# Mutating an antibody Fv against HicB

The site on the bacterial protein HicB poses a mixed chemical problem. Its helices and loops put leucines and isoleucines beside charged side chains and polar backbone. A binder has to cover greasy surface without stranding a polar group away from both water and a partner.

The HicB sequence: MNSKHQKTLQAVFAKPISATIEWRRIELLLIGIGCQCVEGEGSRVSFLMNCHRLDLHRPHPGKEAKRYQVKDVQSFLVLIGVKP

The starting Fv: VH: QVQLQESGPGLVKPSETLSLTCTVSGGSISDFFSNWGWIRQPPGKGLEWIGSIYFIGNPRYNPSLKSRVTISVDTSKNQFSLKMNSMTAADTAVYYCARRELVEVSDTRDSFSWIFAYWGQGTLVTVSS VL: QSALTQPPSVSGAPGQRVAISCTGSSADTGVANYVHWYQQLPRTAPKLLIYGNSNRPSGVPDRFSGSQSGTSASLVITGLQPEDEADYFCQSGGTRSNYSVFGTGTKVTVL

This is the structural model for those sequences.
């Protein structure tokens, strides 16, 4: 069952931009859609799909993605053809 | 409920290319959260993962088969396909298509894993002259 | 990639306990990650039985249980019933990789 992914996808596209989405839900969503996850130094992580790349920092010390990260994820999903 | 059905030839000559198609019903192949795979089982033997593909593309293959396998998606027909070149008698097997799902197995950061949630009935492919 | 190693067969009388081991040798495909189990009844496709070492999907009886320790995983069937006669396969999956590897398979015979 993929209902958690669908809820995360809907939350990423919510208006106003959410500040309460757990980071691990975003990682699970991106990996589950088919993005390659590449670890960088420290908190850096990149998600690759075809010729598109999304560079992010895992939040610390909190567990929730920042609003600007959610907006970047939203924009990336639109670029790769994923809609809610 | 998602259902999968394999189709294609039951007999392939040595050195020729196998082409199989999996038709998805009861759901859409355009499900962003699912992954579509092929598995084979030689008679009386175990299961071997061949490869898988996301709905938007980006296939992954078993390294031992990678050089002769192609998996593709046709969203307009709600189907995905397997092509395997240079078939030999060792490739005789039941071929299954399957829907893979990424599941959360615990609350920790490294706690996701791929499962084979739904399987087709399987189709026997015999490689013989 | 190497297959995960399982005993070829195990057997038990109705009501008894049987255990199936699953061991791996590769960090990418080894049982130190998460292990899933499938039941394959005769002439049918496999069906998910246990995922993430020990989680039972809805509809799987609690006489099926799984565990993992070190480089080995185990599926245990207690209260063995005639309908449990089948082939059982473990499958390893990485947390961030798309690769999958299956075990060699174990035939369970109910005496």
């Amino acid at each position: 069952m993929n209902s958690k992914h669908q809820k995360t996808l809907q939350a990423v596209f919510a208006k106003p931009i959410s500040a309460t989405i757990e980071w691990r839900r975003i990682e699970l969503l991106l990996i589950g859609i088919g993005c390659q996850c590449v670890e960088g130094e420290g908190s850096r992580v990149s998600f690759l799909m075809n010729c598109h790349r999304l560079d992010l920092h895992r939040p610390h010390p909190g567990k929730e993605a920042k609003r600007y990260q959610v907006k970047d994820v939203q924009s990336f999903l639109v670029l790769i053809g994923v809609k809610p | 409920q998602v259902q999968l059905q394999e189709s294609g030839p039951g007999l392939v000559k040595p050195s020729e290319t196998l082409s199989l198609t999996c038709t998805v019903s009861g759901g859409s192949i355009s499900d962003f959260f699912s992954n579509w795979g092929w598995i084979r089982q030689p008679p009386g033997k175990g299961l071997e993962w061949i490869g898988s593909i996301y709905f938007i593309g980006n296939p992954r293959y078993n390294p031992s088969l990678k050089s002769r396998v192609t998996i593709s998606v046709d969203t307009s027909k709600n189907q995905f396909s397997l092509k395997m070149n240079s078939m030999t008698a060792a490739d005789t097997a039941v071929y299954y298509c399957a829907r893979r799902e990424l599941v959360e197995v615990s609350d920790t950061r490294d706690s996701f894993s791929w499962i084979f949630a739904y399987w087709g009935q399987g189709t026997l492919v015999t490689v013989s002259s | 990639q190497s297959a995960l190693t399982q005993p070829p067969s195990v057997s038990g009388a109705p009501g008894q306990r049987v255990a199936i081991s699953c061991t791996g040798s590769s960090a990418d495909t080894g049982v130190a990650n998460y292990v899933h189990w499938y039941q394959q009844l005769p002439r049918t496709a496999p069906k998910l039985l246990i995922y993430g070492n020990s989680n039972r999907p809805s509809g799987v009886p609690d006489r099926f249980s799984g565990s993992q320790s070190g480089t080995s995983a185990s599926l245990v069937i207690t209260g063995l019933q005639p309908e449990d006669e089948a082939d059982y396969f473990c499958q390893s999956g990485g947390t961030r990789s798309n690769y999958s590897v299956f075990g060699t398979g174990t035939k369970v015979t109910v005496l």

All structures and binding effects here came from computational prediction, and none was measured. A script chose the mutations, applying each set to the best design so far, called the parent sequence. Numbering is sequential along each chain. Binder residues are marked VH or VL, and all other numbered residues belong to HicB.

## Leucine, two serines and tryptophan at VH 56, 103, 107 and 112

The first mutant carried leucine in place of VH Ile56, serine in place of both VH Val103 and VH Asp107, and tryptophan in place of VH Phe112. As modeled, it appeared to enhance binding, and it became the parent sequence.

In CDR-H3, VH Phe112 had rested on Leu28, whereas the larger indole also reached Asn2, Lys4 and His5. VH Leu56, in CDR-H2, kept the contact with Met49 and added a backbone hydrogen bond to Asn50. VH 107 lost its backbone bond to Arg24 while VH Asp110 gained one, and VH 103 had no steady contact before or after. The tryptophan plausibly helped, but no mutation was tested alone.

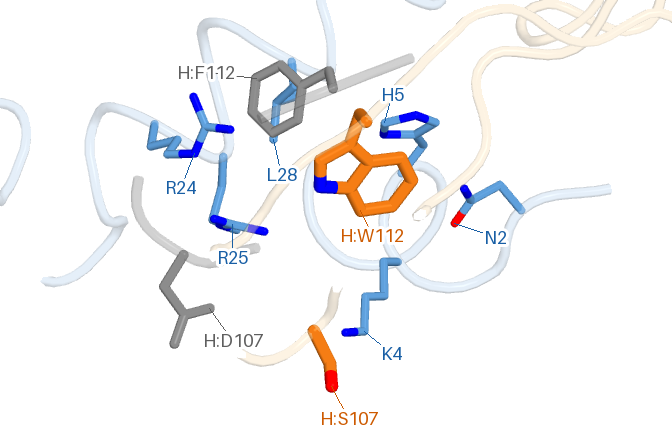
Tryptophan in place of VH Phe112 and serine in place of VH Asp107 near His5, Arg24 and Leu28, with old side chains gray, new ones orange and HicB residues blue. Here and below, any dashes link polar atoms that lie close in one sampled model; the text counts only contacts that most of the models share.

## Leucine in place of VH Gly57

Leucine at this CDR-H2 position was predicted to hurt binding badly. The glycine had only grazed Asn50, yet the mutant could not be placed reliably on HicB.

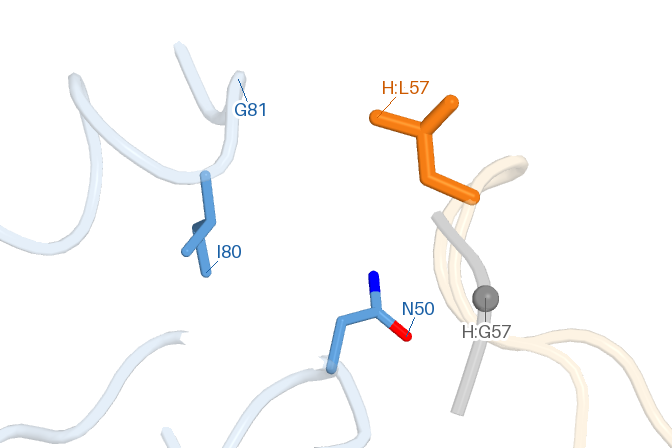
Leucine in place of VH Gly57, with Asn50, Ile80 and Gly81.

## Lysine in place of VH Gly57

Lysine left the computed hold on HicB far looser than that of the parent sequence. Although flexible and comfortable in water, it too gave no trustworthy complex, so greasiness alone seemed an unlikely explanation.

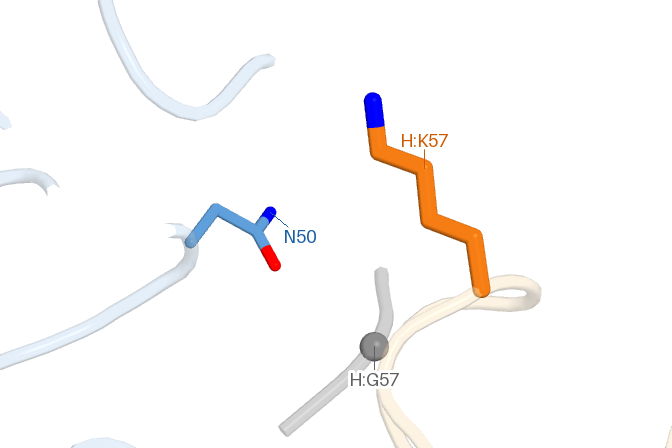
Lysine in place of VH Gly57, with Asn50.

## Threonine in place of VH Gly57

With the smaller threonine, the predicted interaction was severely undermined, again without a dependable structure. Glycine stayed. Its slight contact did not explain these losses; perhaps the loop needed backbone angles that only glycine adopts easily, or had no room for a side chain.

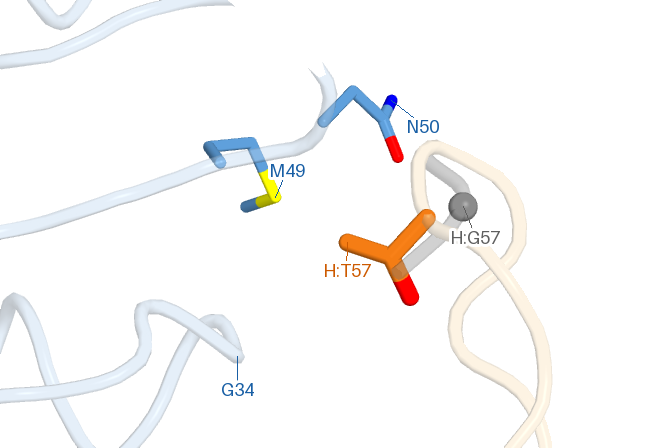
Threonine in place of VH Gly57, with Gly34, Met49 and Asn50.

## Isoleucine in place of VH Leu102

This CDR-H3 mutation was computed to reduce affinity. Leucine had lain against Gly32 and hydrogen bonded through its backbone to Asn2. Isoleucine touched both Ile31 and Gly32 but lost that bond, and the salt bridge from VH Asp110 to Arg24 also went. Branching closer to the backbone may have shifted the loop.

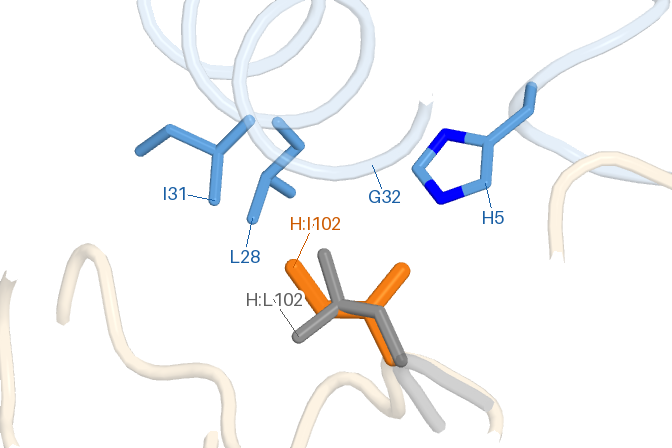
Isoleucine in place of VH Leu102, with Ile31 and Gly32.

## Valine in place of VH Leu102

Given valine here, the Fv was expected to bind less readily. The shorter side chain met Leu28 and Gly32, but the Asn2 bond and the bridge from VH Asp110 to Arg24 again disappeared, and VH Trp114 came off Ile31.

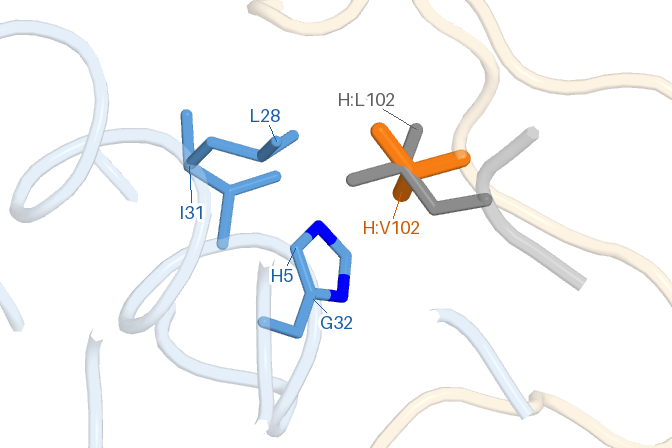
Valine in place of VH Leu102, with Leu28, Ile31 and Gly32.

## Aspartate in place of VH Leu102

Aspartate was modeled next and appeared to impair binding. It exchanged leucine's contacts for a hydrogen bond to His5, while VH Glu104 lost its salt bridge to Lys4 and VH Asp110 its backbone bond to Arg24. As with isoleucine and valine, the disturbance seemed to spread along CDR-H3.

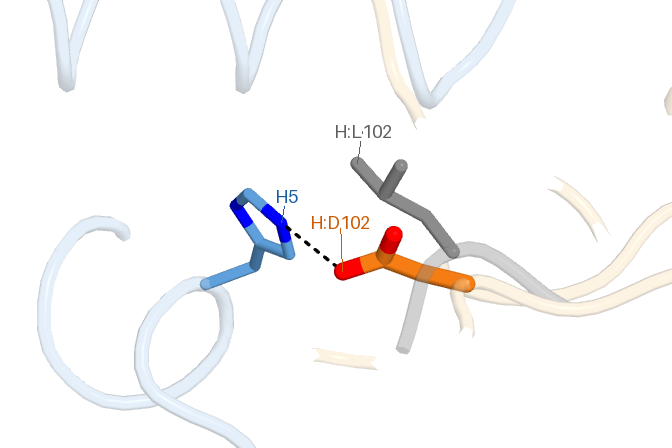
Aspartate in place of VH Leu102 beside His5, with the old binder laid onto the new pose.

## Tyrosine in place of VH Trp112

In the prediction, tyrosine seemed to hurt binding. It kept Leu28 and hydrogen bonded to Arg25, but gave up tryptophan's packing against Asn2, Lys4 and His5. The polar bond apparently did not repay the lost coverage.

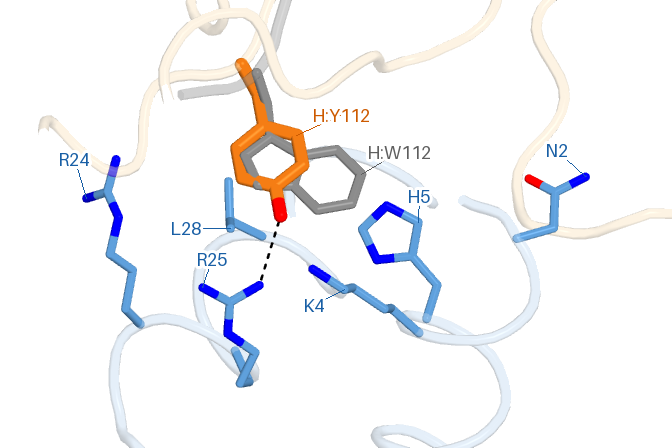
Tyrosine in place of VH Trp112, with Asn2, Lys4, His5, Arg25 and Leu28.

## Serine in place of VH Asp110

Serine at this CDR-H3 position left the modeled grip looser. Aspartate had formed salt bridges with Arg24 and Arg25 and a backbone bond to Arg24, whereas serine merely brushed Arg24. The adjacent arginines probably favored a negative partner.

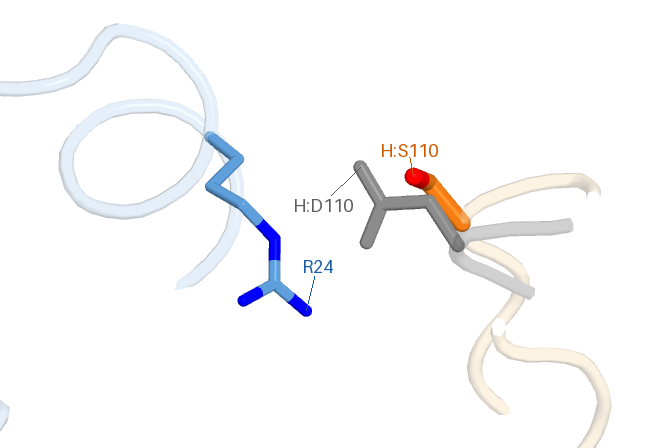
Serine in place of VH Asp110 beside Arg24, with the old binder laid onto the new pose.

## Glycine in place of VH Leu102

Removing this side chain greatly undermined the predicted interaction. No credible complex emerged to compare with leucine's contacts at Asn2 and Gly32. Lost bulk and added flexibility may have unsettled a loop already sensitive to milder mutations.

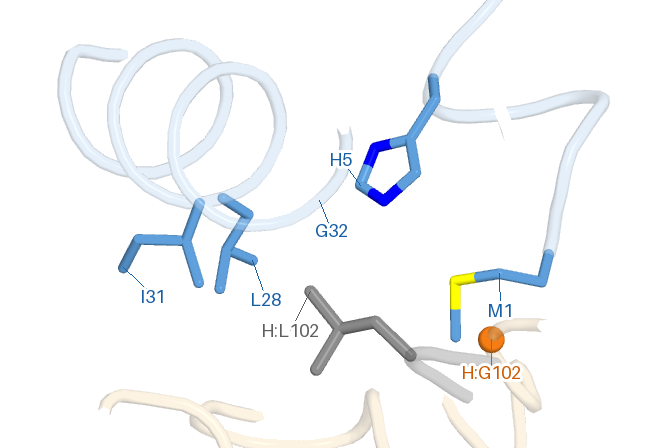
Glycine in place of VH Leu102, with His5, Leu28, Ile31 and Gly32.

## Glutamine, threonine, glutamine and tyrosine at VH 32, 33, 54 and 110

This mutant had glutamine in place of VH Phe32, threonine in place of VH Phe33, glutamine in place of VH Tyr54 and tyrosine in place of VH Asp110. Its predicted affinity fell sharply, and its placement was uncertain.

In the parent sequence, the CDR-H1 phenylalanines had covered Val82 and a patch including Leu9, Leu29 and Ile33, while VH Tyr54 sat on Ile33 and Gly34. Those rings went together with the charge facing the arginines, so the blame could not be divided.

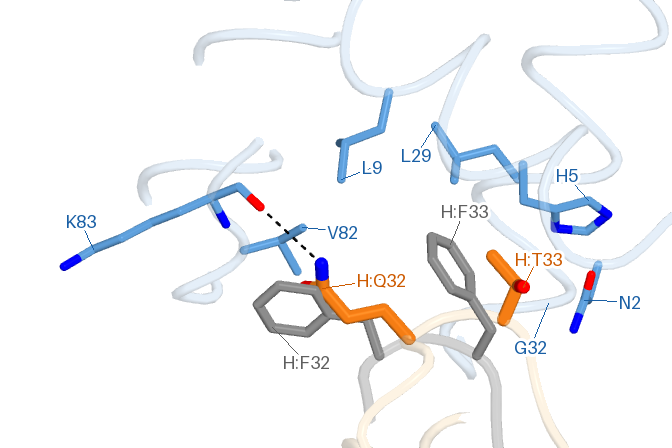
Threonine in place of VH Phe33 and glutamine in place of VH Phe32, with His5, Leu9, Leu29 and Val82.

## Lysine in place of VL Arg96

With lysine in CDR-L3, the Fv was predicted to bind about as before, and arginine was retained. Lysine kept the salt bridge to Glu39, lost the one to Glu27 and leaned on Ile31 and Cys37, perhaps an even trade. Both residues put positive charge near Arg58.

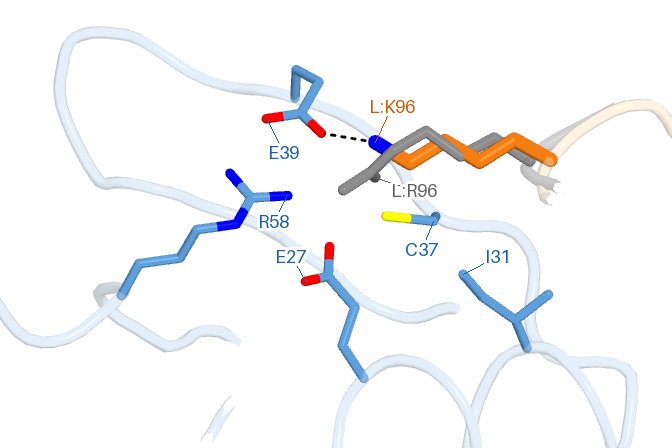
Lysine in place of VL Arg96, with Glu27, Ile31, Cys37, Glu39 and Arg58.

## Glutamate in place of VH Asn58

Modeled in CDR-H2, glutamate appeared to leave binding essentially unaffected and was not kept. It preserved the backbone bond to Asn50 but lost asparagine's bond to the Gly34 backbone and its contact with Met49. New packing against Asn50, and between VH Tyr54 and Met49, may have compensated.

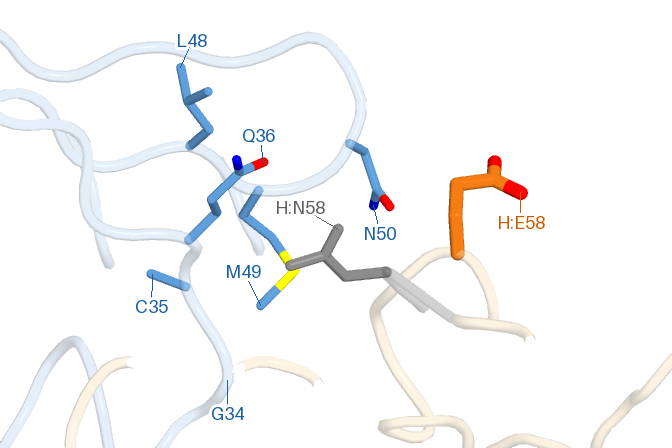
Glutamate in place of VH Asn58, with Gly34, Met49 and Asn50.

## Leucine in place of VL Thr95

This CDR-L3 mutation was predicted to help binding, and it joined the parent sequence. Both residues lay against Ile31, so the contacts alone did not explain the gain. A larger, wholly nonpolar side chain plausibly suited that greasy neighbor better.

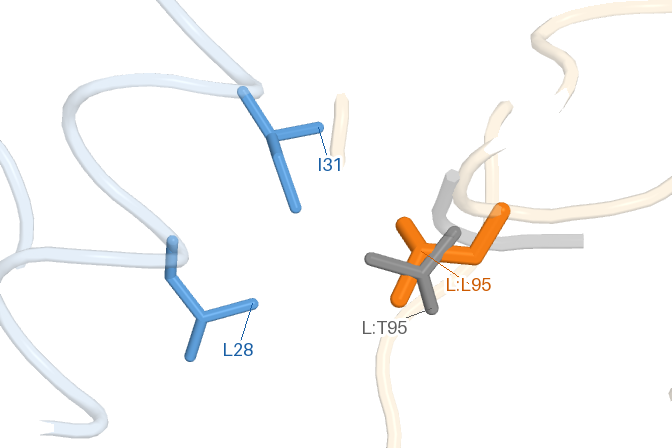
Leucine in place of VL Thr95, with Leu28 and Ile31.

## Serine, aspartate, lysine and glutamate at VH 54, 60, 110 and 112

Serine in place of VH Tyr54, aspartate in place of VH Arg60, lysine in place of VH Asp110 and glutamate in place of VH Trp112 together left the computed hold far looser.

VH Lys110 paired with Glu22 and VH Glu112 with Arg25, but the original aspartate's bridges to the arginines were gone. VH Ser54 only skimmed the surface that tyrosine had covered, VH 60 went from faint contact to nothing steady, and VH Asn58 lost bonds to HicB's backbone. The new ion pairs apparently could not offset the combined losses.

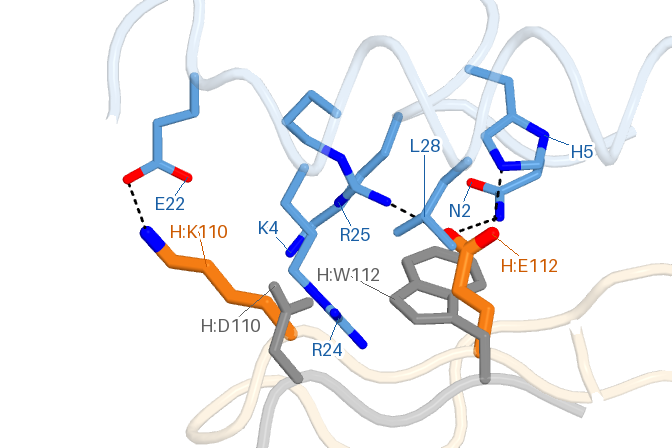
Glutamate in place of VH Trp112 and lysine in place of VH Asp110, with Glu22, Arg24, Arg25 and Leu28.

## Phenylalanine in place of VH Tyr54

With phenylalanine in CDR-H2, the predicted interaction was reinforced, and the mutation was carried forward. Both rings covered Ile33 and Gly34, so no new contact accounted for this. Tyrosine's hydroxyl may have paid to shed water without finding a partner.

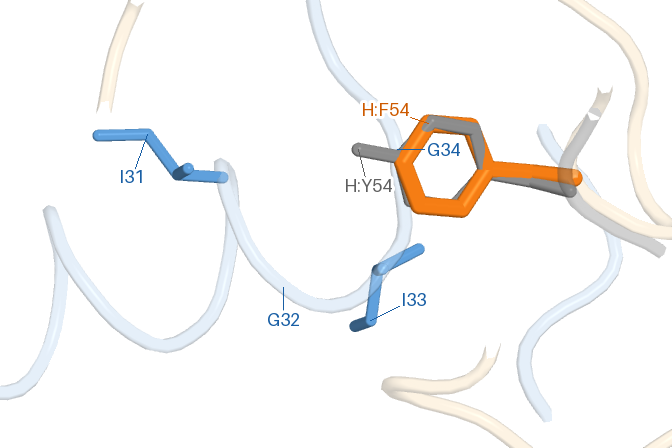
Phenylalanine in place of VH Tyr54, with Ile33 and Gly34.

## Tyrosine, glutamine, valine and phenylalanine at VH 31, 58, 102 and 104

This mutant combined tyrosine in place of VH Asp31, glutamine in place of VH Asn58, valine in place of VH Leu102 and phenylalanine in place of VH Glu104. It was computed to reduce affinity greatly and yielded no reliable structure.

In the parent sequence, VH Asn58 had bonded to the backbone of Gly34, Leu48 and Asn50, and VH Glu104 had paired with Lys4. VH Asp31 had no lasting contact, and VH Leu102 by then touched HicB only lightly. Valine had been unfavorable alone, but its share here was unknown.

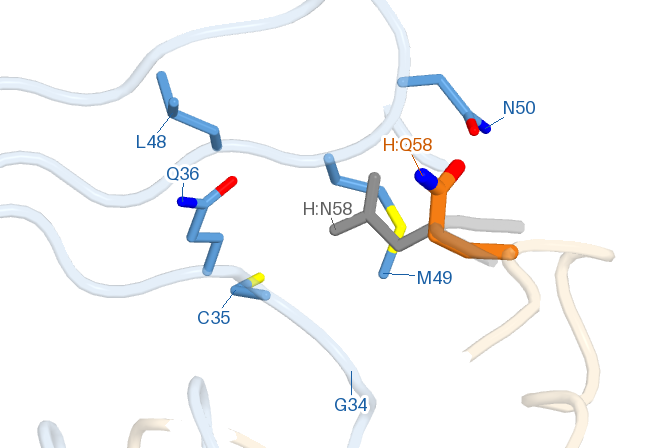
Glutamine in place of VH Asn58, with Gly34, Leu48, Met49 and Asn50.

## The resulting Fv

The best design carried VH Phe54, VH Leu56, VH Ser103, VH Ser107, VH Trp112 and VL Leu95. It was predicted to bind far better than the starting Fv, with a confidently modeled interface.

Its sequence: VH: QVQLQESGPGLVKPSETLSLTCTVSGGSISDFFSNWGWIRQPPGKGLEWIGSIFFLGNPRYNPSLKSRVTISVDTSKNQFSLKMNSMTAADTAVYYCARRELSEVSSTRDSWSWIFAYWGQGTLVTVSS VL: QSALTQPPSVSGAPGQRVAISCTGSSADTGVANYVHWYQQLPRTAPKLLIYGNSNRPSGVPDRFSGSQSGTSASLVITGLQPEDEADYFCQSGGLRSNYSVFGTGTKVTVL

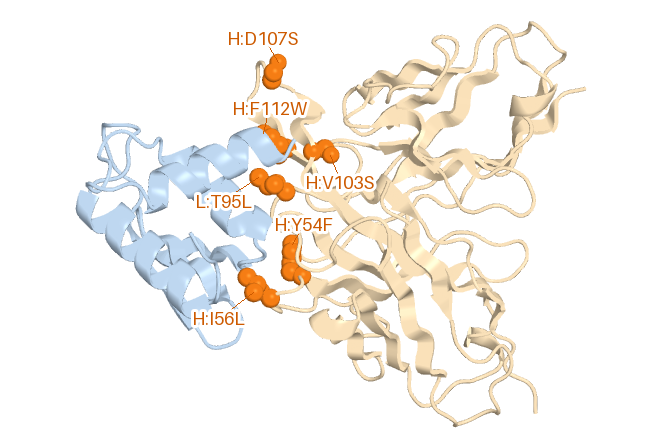
The final complex, with HicB pale blue, the Fv pale orange and side chains that differ from the start as orange spheres.

## What HicB asked of a binder

The predictions favored broad nonpolar side chains over HicB's helices: phenylalanines at VH 32, 33 and 54 around Leu29, Ile33 and Val82, tryptophan at VH 112 on His5 and Leu28, and VH Trp114 and VL Leu95 against Ile31. Polar contacts completed the interface, with VH Asp110 facing Arg24 and Arg25, VH Glu104 facing Lys4, and VH Asn58 bonding to backbone near Met49, where VH Leu56 packed. Glutamate was tolerated at VH 58, as was lysine at VL 96.

The models also preferred glycine at VH 57 and leucine at VH 102, probably for loop shape, since their direct contacts were modest. They argued against replacing either, shrinking VH Trp112, removing the charge at VH 110, or exchanging several interface aromatics for polar residues at once.